The starting design is a 92-residue minibinder modelled against a lipoprotein from Alteromonadaceae, possibly a single domain of that protein. Every structure and binding outcome described here is a computational prediction rather than a measurement.

Target sequence: MNKKLLITAVLTSAFLMACSKPNPIHEAMESMGDTYKSLKQAETVADKQQLIAQLEEHVLFAKQQKVKAEDQANYDEGMEKLLGEIQAIKLALSQGNIENIKPQLKALHDIEEEYHELLGVEEH

Starting binder: MEEYLEEFRRRKERYLEERGLLFPGDEELRRKVDEVSERYARIFMRRLERVARVASPGAREGLEEVFEEILEDMERSFRRQIERIEEEHERQ

The binder lays its second and third helices against a largely helical face of the target. From helix 2, Arg46, Arg47 and Arg50 form salt bridges with the target's Glu77, Glu80 and Glu85, while Val51 and Val54 rest on its Gln87 and Ala88. In the connecting loop, Ser56 hydrogen-bonds to target Gln95. From helix 3, Glu69 and Asp73 pair with the target's Lys90 and Lys63, and Ile70 leans on its Gln87. This design serves as the current lead until a mutant outperforms it.

## Position 47

What does R47H do in helix 2? It is predicted to impair binding. Arg47 pairs with target Glu80 and lies against Leu83, despite the like charge of nearby Lys63. The mutant cannot be placed reliably, but a shorter, mostly neutral histidine would probably give up that salt bridge.

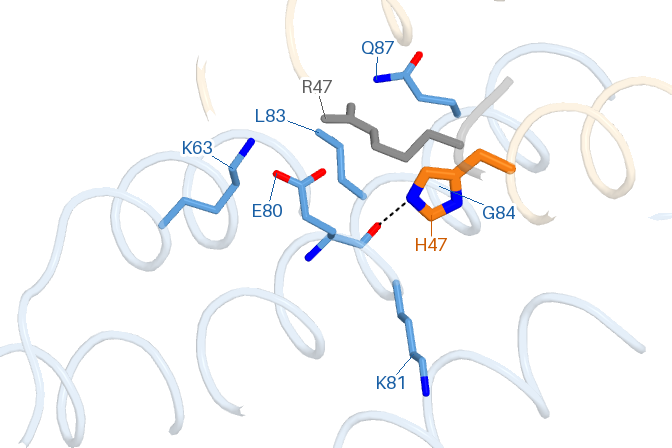
R47H among target Lys63, Glu80, Leu83 and Gln87, with the old side chain gray, the new one orange and target residues blue. Throughout, dashed lines are the polar contacts of just the one model drawn; the text counts only contacts that most of the models share.

## Position 54

How does V54W fare, late in helix 2? Predicted affinity falls. Val54 sits against the target's small Ala88, and with tryptophan no dependable binding arrangement emerges. The large ring may need more room than this close approach allows.

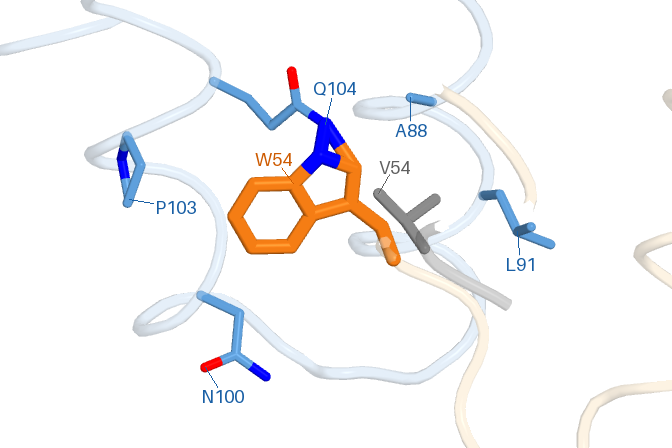
V54W beside target Ala88, Leu91 and Gln104.

## Positions 51 and 55

What follows from V51Y/A55E? This mutant underperforms in silico. In the current lead, Val51 rests on target Gln87, while the loop's Ala55 only grazes Leu91 and Gln95. The mutant's placement is uncertain, so the added bulk and the added charge cannot be judged separately.

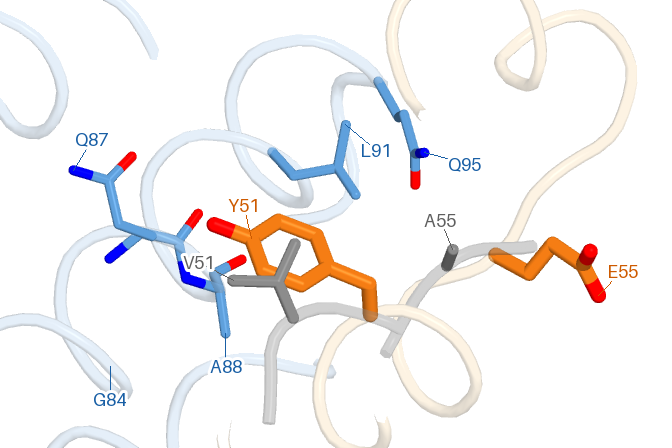
V51Y/A55E with target Gln87, Ala88, Leu91 and Gln95.

## Position 56

What happens with S56E in the loop? Predicted affinity rises sharply. Where serine hydrogen-bonds to target Gln95, glutamate lies against that residue, makes a backbone hydrogen bond with it and also hydrogen-bonds to Asn97. Binder Val54 gains a backbone hydrogen bond to Gln95 too. The longer side chain seems to secure the loop against these amides, and S56E is carried forward.

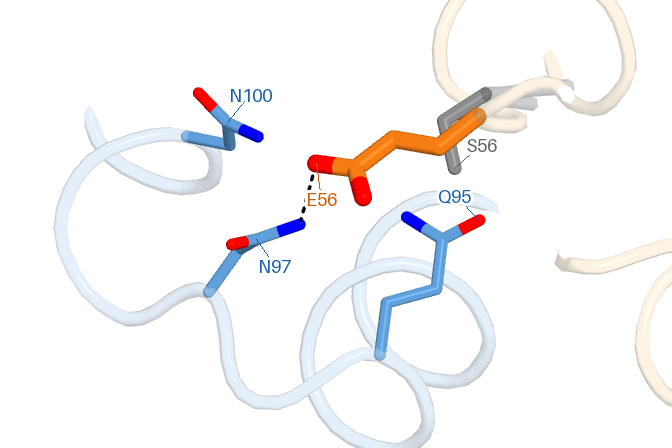
S56E near target Gln95, Asn97 and Asn100.

## Positions 51 and 84

How does V51A/R84K compare with the current lead? It is predicted to bind much more weakly. Val51 now touches target Gln87 and Leu91, while Arg84, in helix 3, lies against Gln72 and pairs with Asp76. Alanine offers less packing surface and lysine a different hydrogen-bonding geometry, but with no trustworthy model of the complex, either could be responsible.

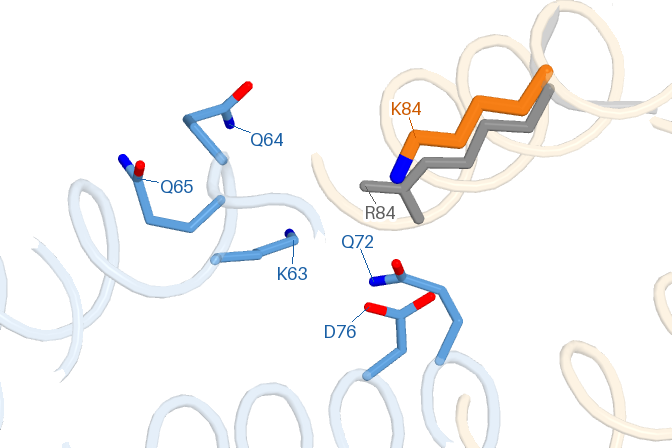
The R84K mutation of V51A/R84K, with target Gln64, Gln72 and Asp76.

## Position 70

What is the effect of I70R in helix 3? Predicted affinity drops steeply. Ile70 presses against target Gln87, whereas the arginine mutant finds no convincing position on the target. A long, charged side chain may fit poorly where a compact hydrophobic one sits.

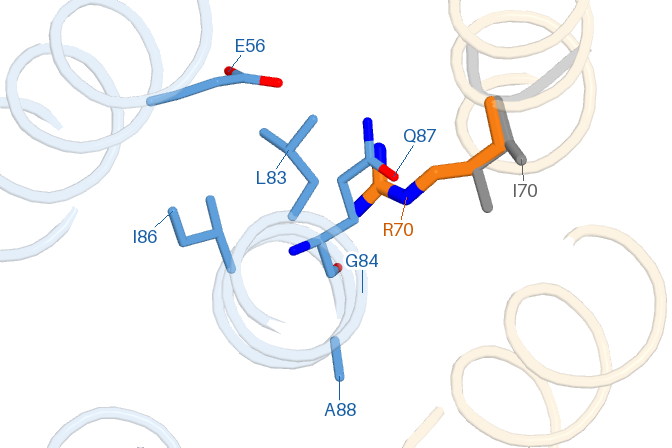
I70R laid onto the earlier design's pose, with target Leu83, Ile86 and Gln87.

## Position 50

Does R50K make a difference? Predicted binding is essentially unchanged. Lysine keeps the salt bridge to target Glu85 and lies against that residue instead of Gly84, while binder Glu56 loses its hydrogen bond to target Asn97. Either basic side chain appears to serve, and the current lead keeps Arg50.

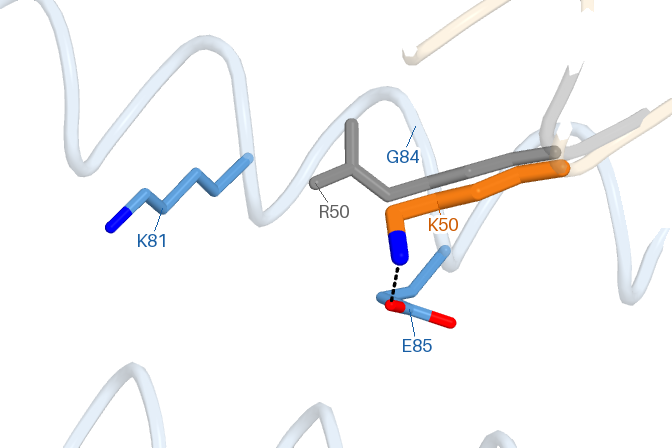
R50K facing target Lys81, Gly84 and Glu85.

## Position 63

What does L63F bring to helix 3? It is predicted to diminish binding. Leucine only brushes target Leu91, whereas phenylalanine packs against it, and binder Arg47 and Arg50 add packing on the target's Glu80 and Glu85. However, binder Glu69 loses its salt bridge to target Lys90. The ring may shift the helix enough to cost more than it gains.

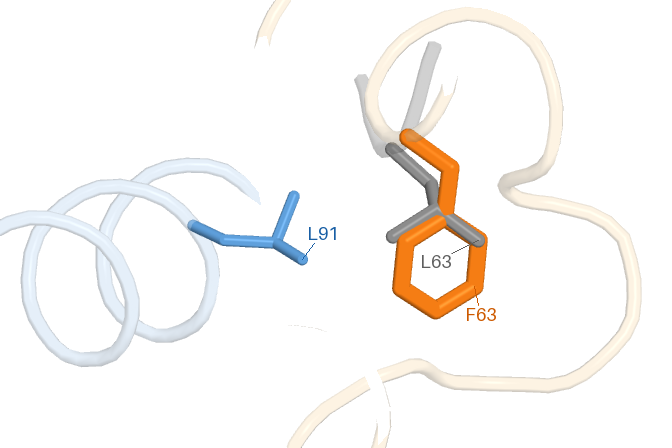
L63F next to target Leu91.

## Position 70 again

How does the isomer swap I70L turn out? The mutant is predicted to bind far more weakly. Ile70's contact with target Gln87 gives way to a complex too uncertain to interpret. Since leucine and arginine both fare badly, isoleucine's shape, branched close to the backbone, probably matters beyond its hydrophobicity.

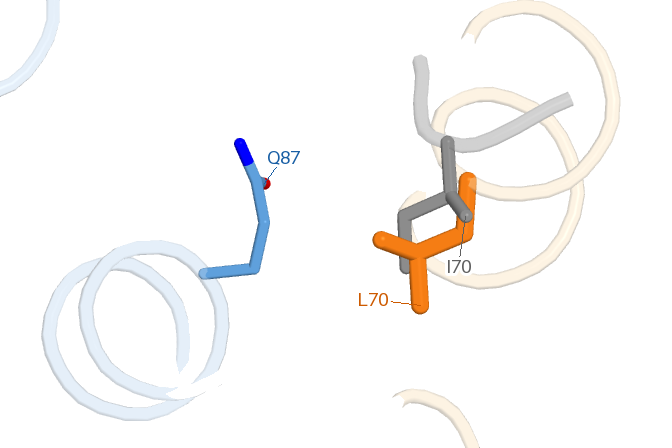
I70L beside target Gln87.

## Positions 69 and 73

What comes of E69A/D73M? The pair is predicted to impair binding severely. Glu69 and Asp73 form salt bridges with target Lys90 and Lys63, although they also sit near the target's own Glu56 and Glu80. The mutant has no well-defined placement. Losing the bridges plausibly outweighs any relief from repulsion, though neither mutation is tested alone.

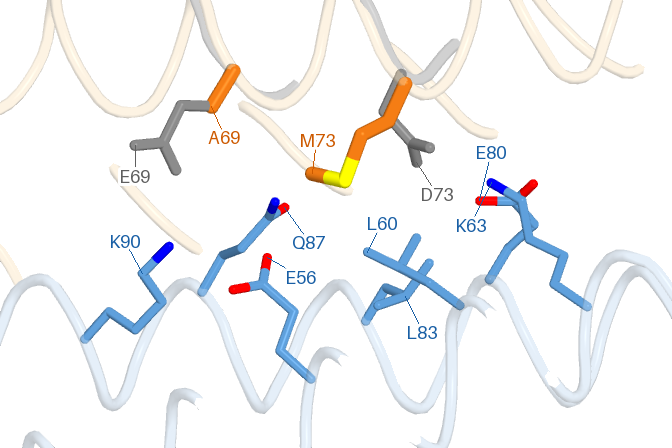
E69A/D73M laid onto the earlier design's pose, with target Glu56, Lys63, Glu80 and Lys90.

## Positions 51 and 80

Where does V51M/R80L stand? It underperforms by a wide margin in silico. Val51 packs against target Gln87 and Leu91, and Arg80, in helix 3, sits near the like-charged Lys63. Removing that charge might seem helpful, yet the mutant yields no reliable complex. Methionine may fit badly, but every replacement of Val51 so far has come with another mutation.

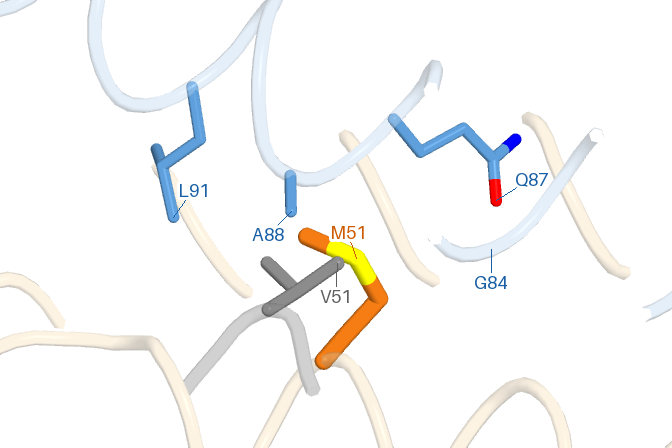
The V51M mutation of V51M/R80L, with target Gly84, Gln87, Ala88 and Leu91.

## Position 56 again

What changes with E56D? Predicted affinity falls. Aspartate keeps the packing and backbone hydrogen bond with target Gln95 but loses the bond to Asn97. Binder Ile70 also parts from target Gln87, while Arg50 gains packing on Glu85. As the charge is the same, and serine is short too, glutamate's advantage probably lies in its reach.

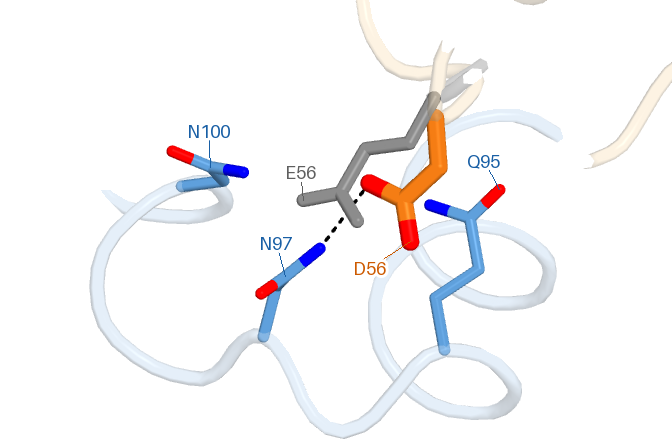
E56D near target Gln95, Asn97 and Asn100.

## Position 84

How does R84Q perform? It is predicted to bind more weakly. Arginine lies against target Gln72 and pairs with Asp76, whereas neutral glutamine only skims Gln72. Helix 2 gains some packing and binder Arg80 no longer sits near target Lys63, but this apparently does not make up for arginine's lost contacts.

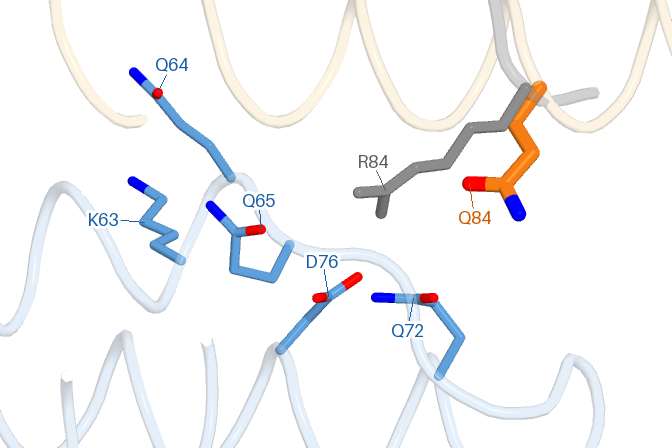
R84Q with target Gln64, Gln72 and Asp76.

## Position 66

What does V66M do in helix 3? It is predicted to boost binding greatly. Valine touches target Leu91, while methionine extends to Gln87 and Lys90. Its flexible, nonpolar chain likely settles well against the carbon portions of those polar side chains. V66M joins S56E in the current lead.

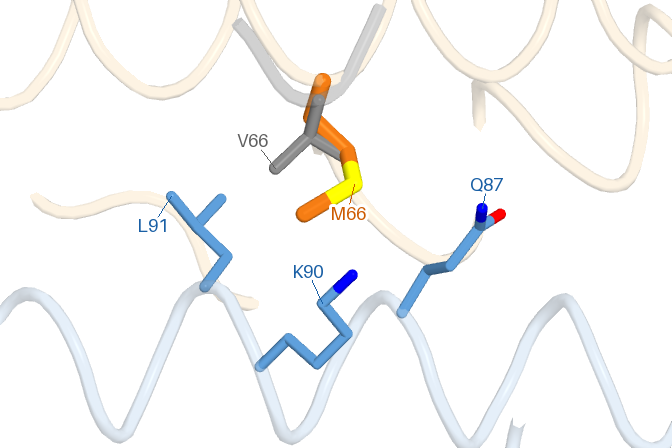
V66M with target Gln87, Lys90 and Leu91.

## Positions 74 and 80

What is the result of M74H/R80D, both in helix 3? Predicted affinity plunges. Histidine, like methionine, only grazes target Glu80. Arg80 lightly touches target Lys63 and Gln64, aspartate makes no lasting contact, and binder Arg47 comes away from target Leu83. These small changes do not explain so large a fall.

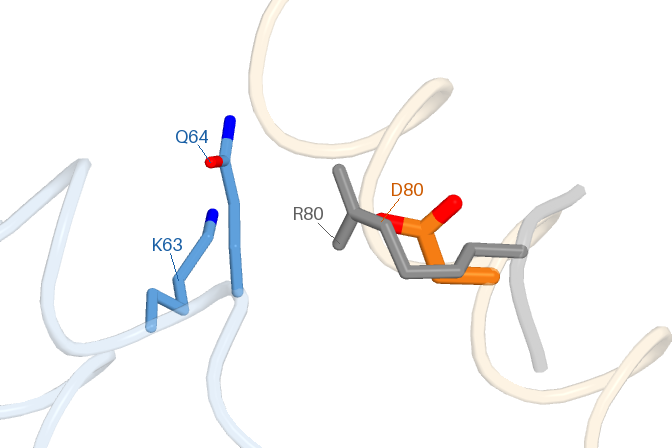
The R80D mutation of M74H/R80D, with target Lys63 and Gln64.

## Position 84 again

How does R84H compare? It is predicted to diminish binding markedly. Arginine's salt bridge to target Asp76 disappears, and histidine rests on Lys66 instead. Together with the glutamine result, this suggests that shorter, largely uncharged side chains suit this position poorly.

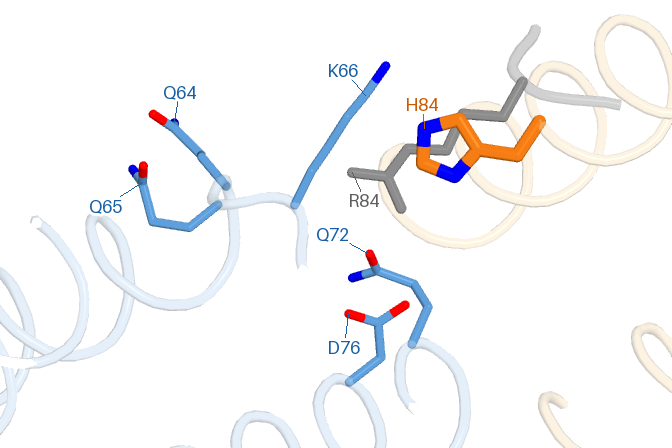
R84H with target Lys66, Gln72 and Asp76.

## Positions 50 and 81

What happens with R50Q/Q81R? The pair is predicted to improve binding, and both mutations are kept. Gln50 trades arginine's salt bridge with target Glu85 for a hydrogen bond, bonds to the backbone of Lys81 and still packs on Gly84. In helix 3, Gln81 hydrogen-bonds to target Asp76, but Arg81 finds no steady partner. Binder Val51 also loses touch with target Leu91, and Arg84 loses its bridge to Asp76, so that bridge is evidently dispensable here. Glutamine's hydrogen bonds may account for the gain, but neither mutation can be credited alone.

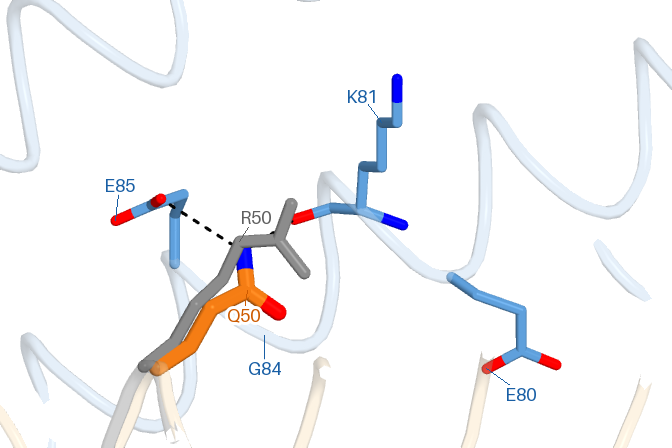
The R50Q mutation of R50Q/Q81R, with target Lys81, Gly84 and Glu85.

## The resulting design

The best design overall carries R50Q/S56E/V66M/Q81R. Its interface is modelled with confidence, and it is predicted to bind far more tightly than the starting design.

Final binder: MEEYLEEFRRRKERYLEERGLLFPGDEELRRKVDEVSERYARIFMRRLEQVARVAEPGAREGLEEMFEEILEDMERSFRRRIERIEEEHERQ

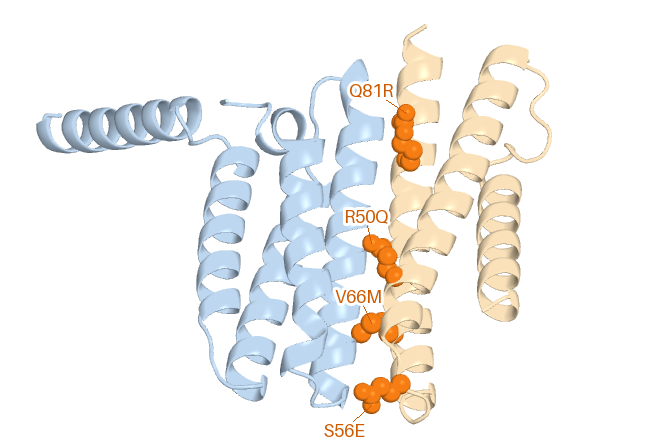
The whole final complex, with the target pale blue, the binder pale orange and the side chains that differ from the start as orange spheres.

## What this target wants

The predictions favor closely fitted nonpolar side chains along the target's Gln87, Ala88 and Leu91. On the binder, that means methionine at 66, isoleucine at 70 and valine at 54. Val51 also belongs to this patch, though its importance is never tested in isolation. In the loop, they favor glutamate at 56, long enough to reach target Asn97 while lying against Gln95.

Around this patch, the favored designs keep complementary charges: binder Arg46 and Arg47 opposite target Glu77 and Glu80, and binder Glu69 and Asp73 opposite target Lys90 and Lys63. Position 50 accommodates arginine, lysine or, alongside Q81R, glutamine, all able to donate a hydrogen bond to target Glu85. Arginine is preferred at 84, even though its salt bridge does not persist.

The predictions argue against large aromatic rings at binder positions 54 and 63, shorter side chains at 47, 56 and 84, removing both acids at 69 and 73, and replacing Ile70, even with leucine.